# Fitting a helical minibinder to a mixed hydrophobic and acidic surface

Hydrophobic side chains gain from being buried, whereas charged ones pay for leaving water unless they find a partner. This site on a bacterial 2,4-dihydroxyhept-2-ene-1,7-dioic acid aldolase poses both problems at once, with valines and phenylalanines lying among glutamates and arginines.

Target sequence: MPKFHARVATPRASRNMTRLFKHFAHKGEVRLEDQQAEVVFVFGECRMFAGPDQLLIDCQAAAGEAEKRLRFVIADHLNRFSGDEALQVEWQDGPQPDAPAEWPA

Starting minibinder, 82 residues: MSREEKRARFRRLFAELEAAAAEVKRSGSPEARRRLRRKLEELATFVQASGLMRELYRENRERFAALFGEVFRLLAEEEERQ

Computed backbone of the complex, before any changes:
């Protein structure tokens, strides 16, 4: 499955992540903690790690339209739910280099 | 509903989605695509509400990847024709 990742600069990483994943609870299965979160959808999964000045994003999804949908959904919602920061996501291909390589079982 | 009953319903809904996708590939009709869209939503809604989505997805990653990749492709082709 294709993997893709991002790093987003924000002084409000945990707050932005929490607001976003509370919304995702209407669409997928969410596990949410103060400094990390994950959501599982039928078409892919996303996890995030909140640091003091950045949000690490790590995703995987089926190739093609599912991947395109997940890329859009994460970026669009983070932008819309980050308030006046209007955070932008610049995706990179491959696993998040600063996160654990294995996804939980 | 018991965990085993939820898993049985998941298997039925998954098979119904596979059949709906196959019907779209055979007929290409707007009616088949509407049914495919309804079956996708039905499965996704059930799995989310079941409390088992993480377990079912992670046990079946390859099957989910194959099916949902195909389903989204078939539905995107409809949008291009419109």
């Amino acid at each position: 499955m294709p993997k893709f990742h991002a790093r987003v600069a924000t002084p409000r990483a945990s707050r932005n992540m929490t607001r976003l994943f509370k919304h995702f609870a209407h669409k997928g299965e969410v596990r949410l903690e103060d400094q990390q979160a994950e959501v599982v959808f039928v078409f892919g999964e996303c996890r995030m790690f909140a640091g003091p000045d950045q949000l690490l994003i790590d995703c995987q999804a089926a190739a093609g339209e599912a991947e395109k949908r997940l890329r859009f959904v994460i970026a669009d919602h983070l932008n819309r739910f980050s308030g006046d920061e209007a955070l932008q996501v610049e995706w990179q291909d491959g696993p998040q280099p600063d996160a654990p390589a294995e996804w939980p079982a | 509903m018991s965990r085993e009953e939820k898993r049985a319903r998941f298997r039925r809904l998954f098979a119904e989605l596979e059949a709906a996708a196959a019907e779209v590939k055979r007929s290409g009709s707007p009616e088949a695509r509407r049914r495919l869209r309804r079956k996708l939503e039905e499965l996704a809604t059930f799995v989310q509400a079941s409390g088992l989505m993480r377990e079912l997805y992670r046990e079946n990653r390859e099957r989910f990847a194959a099916l949902f990749g195909e389903v989204f492709r078939l539905l995107a082709e409809e949008e291009e024709r419109q």

All structures and binding outcomes here are predictions from computer models, not measurements. Each design adds substitutions to the best binder so far, called the reference, which stays in place unless a replacement is stated. Substitutions always refer to the binder.

## Along the third helix

The first design carries F72R, and its predicted affinity falls. Binder Phe72, in the third helix, rests against target Phe43, Glu65, Ala66 and Arg69. Arginine gives up that packing and brings a positive charge near target Arg69, both plausible costs.

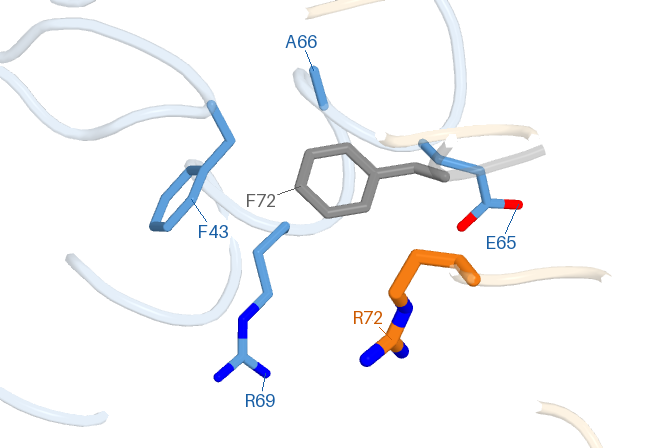
F72R beside target Phe43, Glu65, Ala66 and Arg69, with the old side chain gray, the new one orange and target residues blue. These views use one predicted model apiece and draw its polar contacts as dashes; some don't hold up in repeat predictions, and the text doesn't count them.

According to the prediction, the R61Y and F64V variant binds far worse than the reference. Binder Arg61 normally touches target Met1 and forms a salt bridge with Glu45, while binder Phe64 covers target Val42. The pair removes a charge and shrinks a hydrophobic side chain, but the variant has no reliable placement, and the blame cannot be divided.

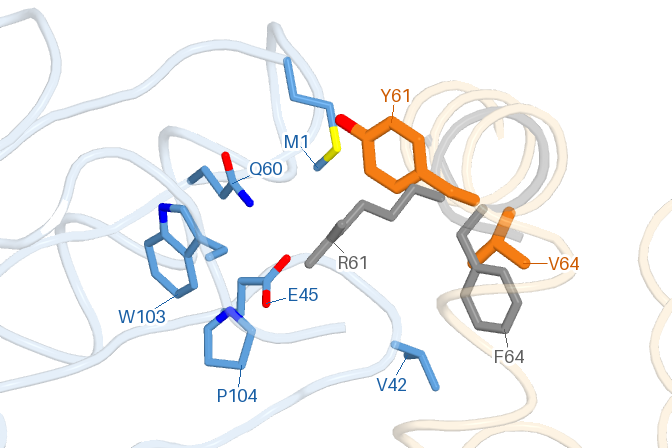
R61Y and F64V laid onto the reference pose, near target Met1, Val42 and Glu45.

When you put M53L into the binder, predicted affinity rises sharply. Methionine, at the start of the third helix, spreads over target Gly28, Glu29, Val40 and Phe41. Leucine keeps the backbone hydrogen bond to Glu29 and concentrates its packing on Val40, Phe41 and Val42. Its compact, branched shape probably suits this hydrophobic patch. This design becomes the reference.

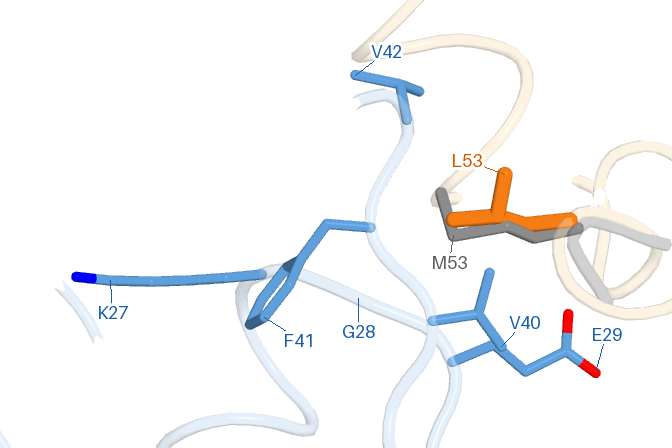
M53L with target Gly28, Glu29, Val40, Phe41 and Val42.

## Around target Glu29 and Glu38

Computed against the new reference, L52R is strongly negative for binding. Binder Leu52 only grazes target Glu29, and although arginine could in principle pair with that acid, no dependable complex emerges. The contacts do not explain the loss; leucine may help support the binder's fold.

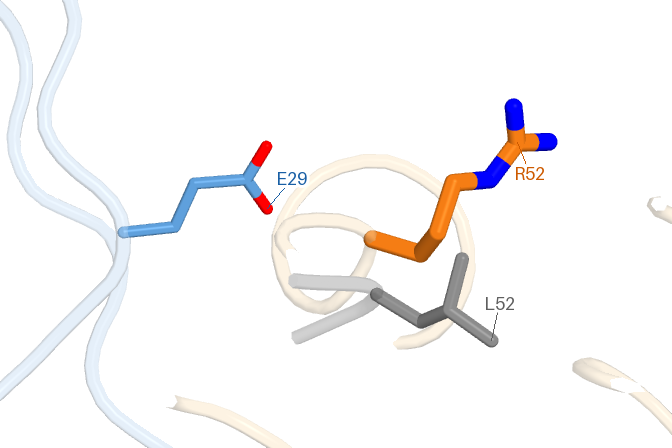
L52R near target Glu29.

In the model, the G51D and F72L variant seems to bind much less strongly. Binder position 51, in a loop, brushes target Glu29 as either glycine or aspartate. Leu72 still meets target Glu65, Ala66 and Arg69 but misses Phe43. The missing aromatic contact, the added acid or reduced loop flexibility could each contribute.

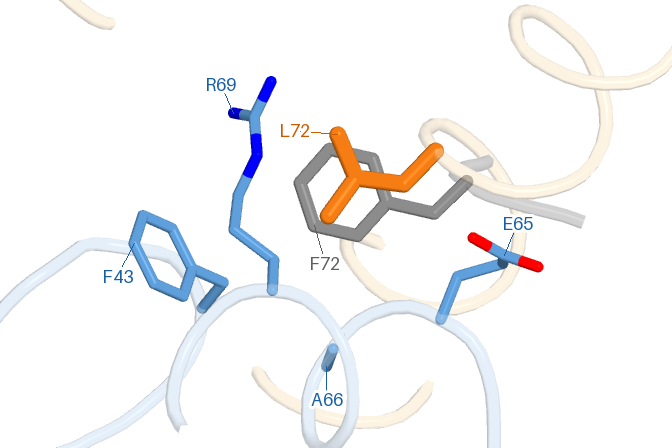
F72L with target Phe43, Glu65, Ala66 and Arg69.

For R54E with F72A, the predicted verdict is a steep drop in affinity. Binder Arg54 hydrogen-bonds to target Glu29, lies against Val40 and pairs with Glu38, though it also sits near the positive Arg31. Glutamate would face acidic neighbors, and Ala72 lacks the ring that reached target Phe43. With no trustworthy pose, neither explanation can be singled out.

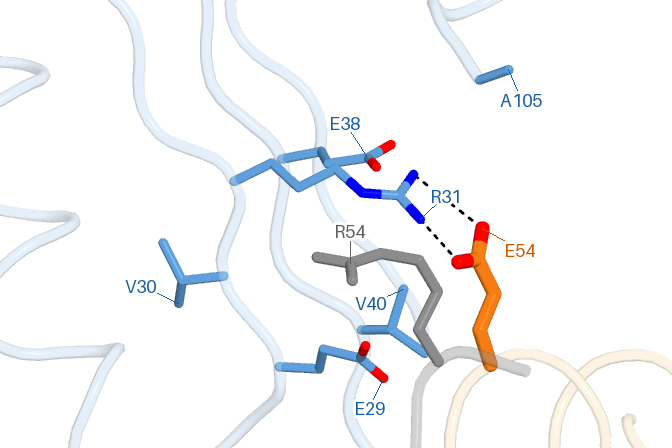
R54E among target Glu29, Arg31, Glu38 and Val40.

With R54L and R58M, the binder's predicted affinity falls a long way. Binder Arg58 forms salt bridges with target Glu38 and Glu45 and hydrogen-bonds to the Pro104 backbone. Replacing both arginines plausibly leaves Glu38 without a countercharge from the binder, although the model cannot place this variant with confidence.

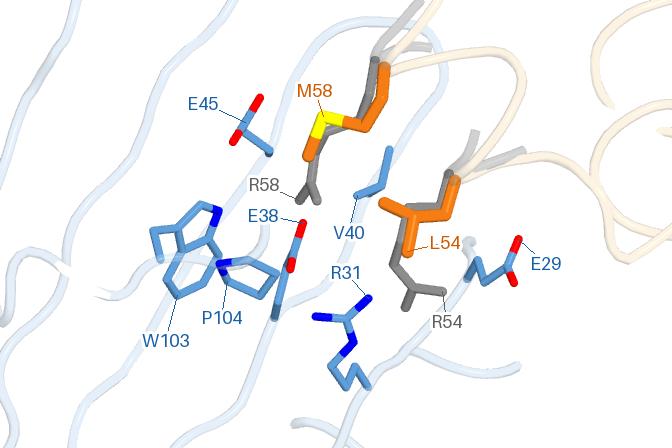
R54L and R58M near target Glu29, Arg31, Glu38, Val40, Glu45 and Pro104.

## Facing target Val42 and its neighbors

The prediction has the F64P variant binding far worse than the reference. Proline removes the ring that covers target Val42 and cannot donate the backbone hydrogen bond that the third helix needs. Both effects may explain why no convincing pose is found.

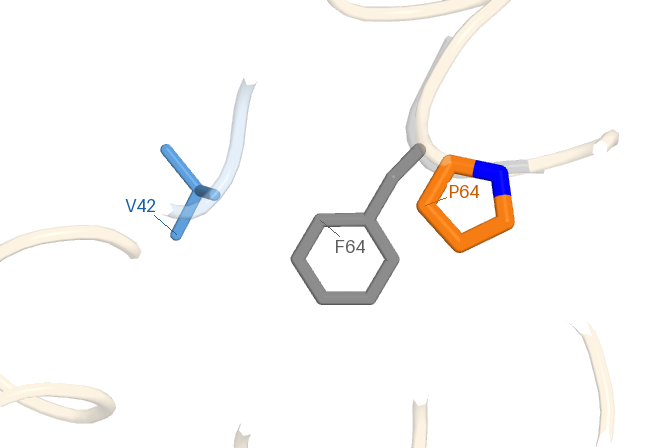
F64P beside target Val42.

Put V47P and R54K into the binder, and predicted affinity falls. Binder Val47, in the second helix, skims target Val42, whereas proline makes no steady contact. Lys54 preserves the Glu38 salt bridge, the backbone bond to Glu29 and contact with Val40, but no longer lies against Glu29 or Arg31. Helix distortion by proline is a reasonable suspect, though it is not tested alone.

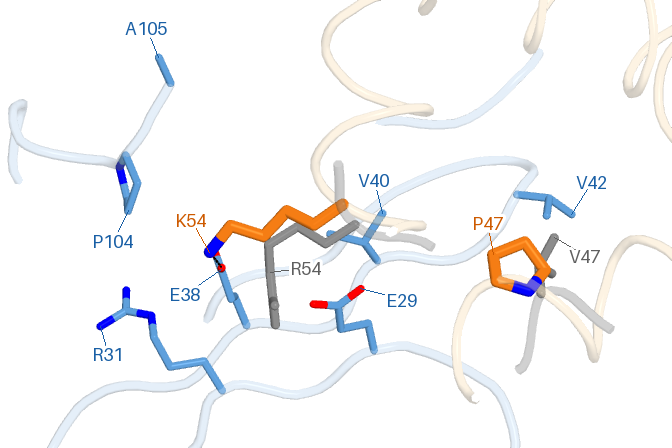
V47P and R54K near target Glu29, Arg31, Glu38, Val40 and Val42.

Compared with the reference, A65F computes as very unfavorable for binding. Binder Ala65 sits against target Met1 and Ala62, and phenylalanine additionally reaches Phe43, Gly44, Gln60 and Ala61. Touching more of the target need not help: the ring probably crowds a space suited to a methyl group.

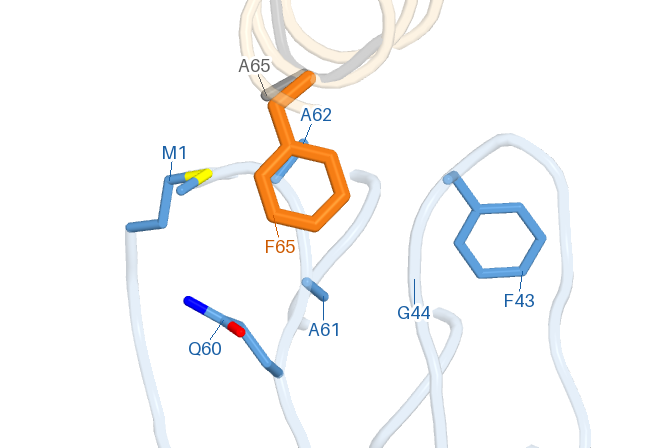
A65F among target Met1, Phe43, Gly44, Gln60, Ala61 and Ala62.

## The polar edges and the hydrophobic patch

The L52V and R58P variant appears, by prediction, to bind much more weakly, and its placement is uncertain. Valine is a poorer helix former than Leu52, which scarcely meets the target. Proline can disrupt the same helix and cannot supply Arg58's salt bridges to target Glu38 and Glu45. Either substitution could be responsible.

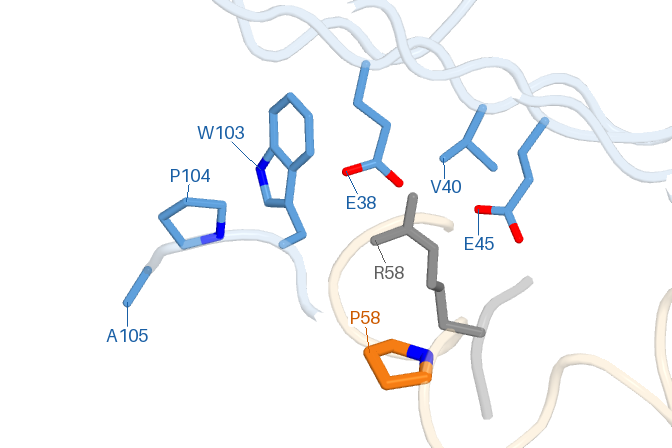
R58P near target Glu38, Glu45, Pro104 and Ala105.

For R73K, the affinity forecast is essentially flat. Arginine and lysine both make only glancing contact with target Glu65, so exchanging these flexible cations alters little at the interface.

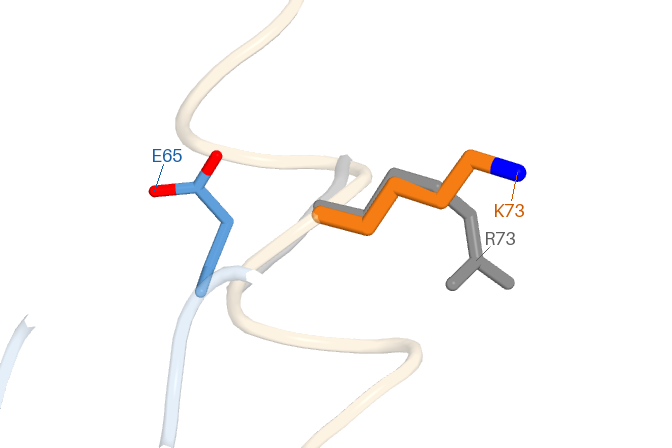
R73K beside target Glu65.

Through L53F, the binder loses a great deal of predicted affinity. Phenylalanine meets the same target Val40, Phe41 and Val42 as leucine and keeps the backbone bond to Glu29. Elsewhere, however, binder Tyr57 loses target Gly44, binder Phe64 loses Val42, and binder Phe72 trades Glu65 for Val42. The bulkier ring may shift the whole helix.

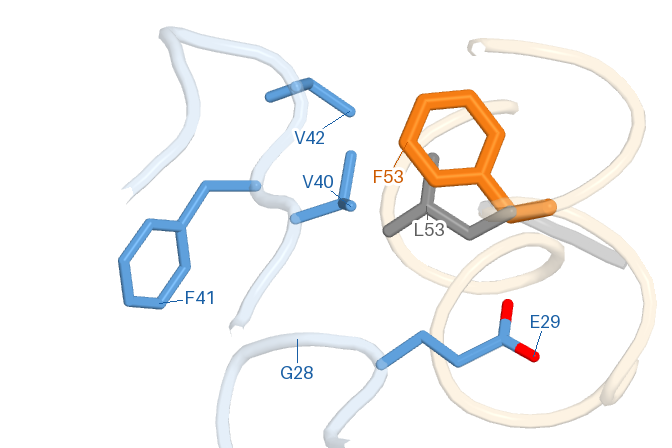
L53F with target Glu29, Val40, Phe41 and Val42.

## The flanking target helices

According to the model, the Q48F and R73D variant binds far better than the reference. In the second helix, binder Gln48 touches only target Lys27, while phenylalanine extends across His26, Lys27 and Gly28. Asp73 hydrogen-bonds to the backbone of target Glu65, despite their like charges. Binder Tyr57 also gains a hydrogen bond to target Glu45, and binder Phe68 reaches Phe43. Broader packing and the new bonds may all help, but the substitutions' shares are unknown. Both carry forward into the new reference.

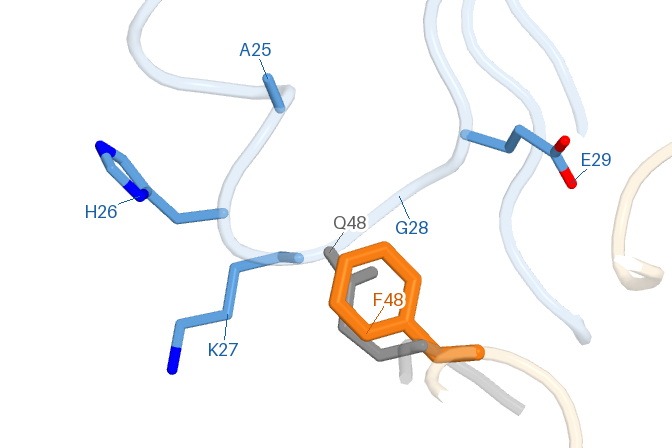
Q48F against target His26, Lys27 and Gly28.

When you introduce F72V, predicted affinity drops steeply. Valine retains only target Glu65, losing Phe43, Ala66 and Arg69, and binder Phe48 slips off target His26. This isolated substitution suggests that hydrophobicity alone is insufficient at position 72, and that the ring's reach matters.

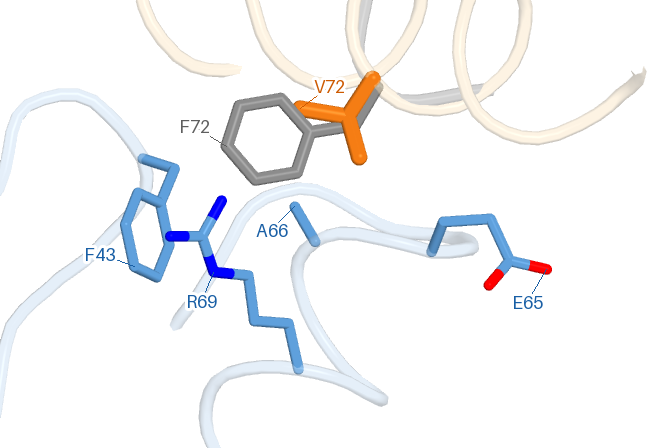
F72V with target Phe43, Glu65, Ala66 and Arg69.

## Around target Met1 and Glu45

Set against the reference, R61K is neutral for computed binding. Lysine keeps the contact with target Met1 and the salt bridge to Glu45. The hydrogen bond to the Pro104 backbone disappears, as does binder Tyr57's contact with target Val42, apparently at little net cost.

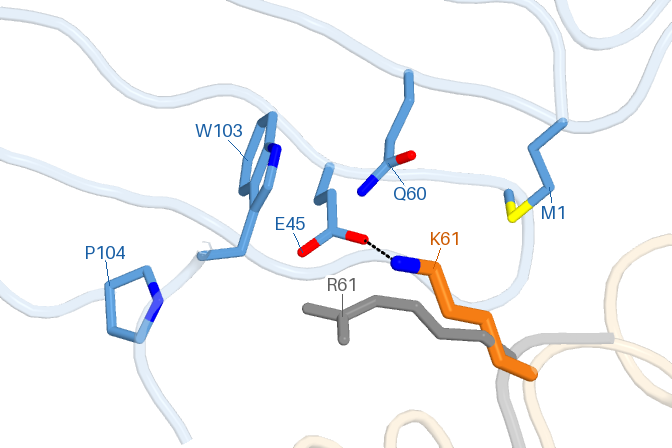
R61K near target Met1, Glu45 and Pro104.

It seems from the prediction that the R54A and Y57F variant binds more strongly than the reference. Ala54 keeps the backbone bond to target Glu29 and contact with Glu29 and Val40, shedding both the Glu38 salt bridge and the like-charge encounter with Arg31. Phe57 loses tyrosine's hydrogen bond to target Glu45, still covers Val40, Val42, Gly44 and Glu45, and adds Met1. Binder Arg58 loses its bonds to Glu45 and Pro104 but still pairs with Glu38. Reduced repulsion and a more hydrophobic ring may outweigh the lost polar bonds, though neither is isolated. Both substitutions are kept.

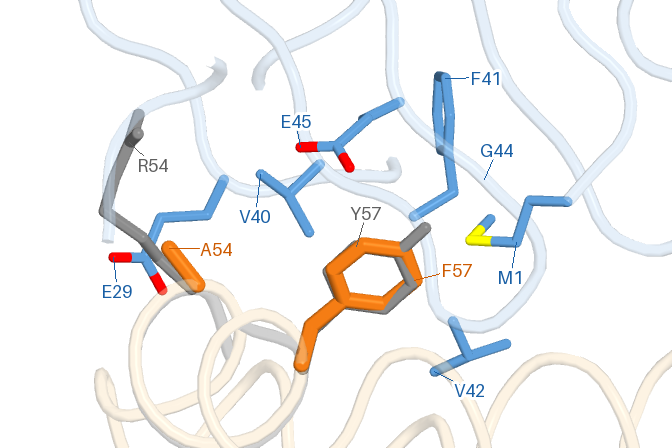
R54A and Y57F with target Met1, Glu29, Val40, Val42, Gly44 and Glu45.

## What this target asks of a binder

The best design combines Q48F, M53L, R54A, Y57F and R73D. It has a confidently modelled interface and is predicted to bind far better than the starting binder.

Final sequence: MSREEKRARFRRLFAELEAAAAEVKRSGSPEARRRLRRKLEELATFVFASGLLAELFRENRERFAALFGEVFDLLAEEEERQ

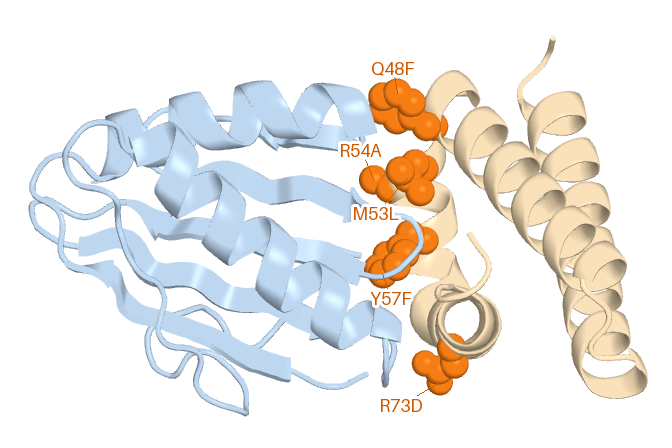
The whole final complex, with the target pale blue, the binder pale orange and side chains that differ from the start as orange spheres.

The predictions favor a closely fitted hydrophobic face over target Val40 through Phe43. Binder position 53 prefers leucine to methionine or phenylalanine, and aromatic rings at 57, 64 and 68 surround target Val42. Every replacement of binder Phe72 fares worse, and position 65 does better with alanine than with a bulky ring. At the flanks, binder Phe48 and Asp73 are favored as a pair.

The models also favor keeping positive partners for the target's acids: binder Arg58 for Glu38, and arginine or lysine at 61 for Glu45. Binder position 54 needs no charge, at least as alanine alongside Phe57 and Arg58. The changes to avoid, on these predictions, are prolines within the helices, oversized side chains in snug spaces, a positive charge at 72 beside target Arg69, arginine in place of binder Leu52, and the loss of both binder cations facing target Glu38.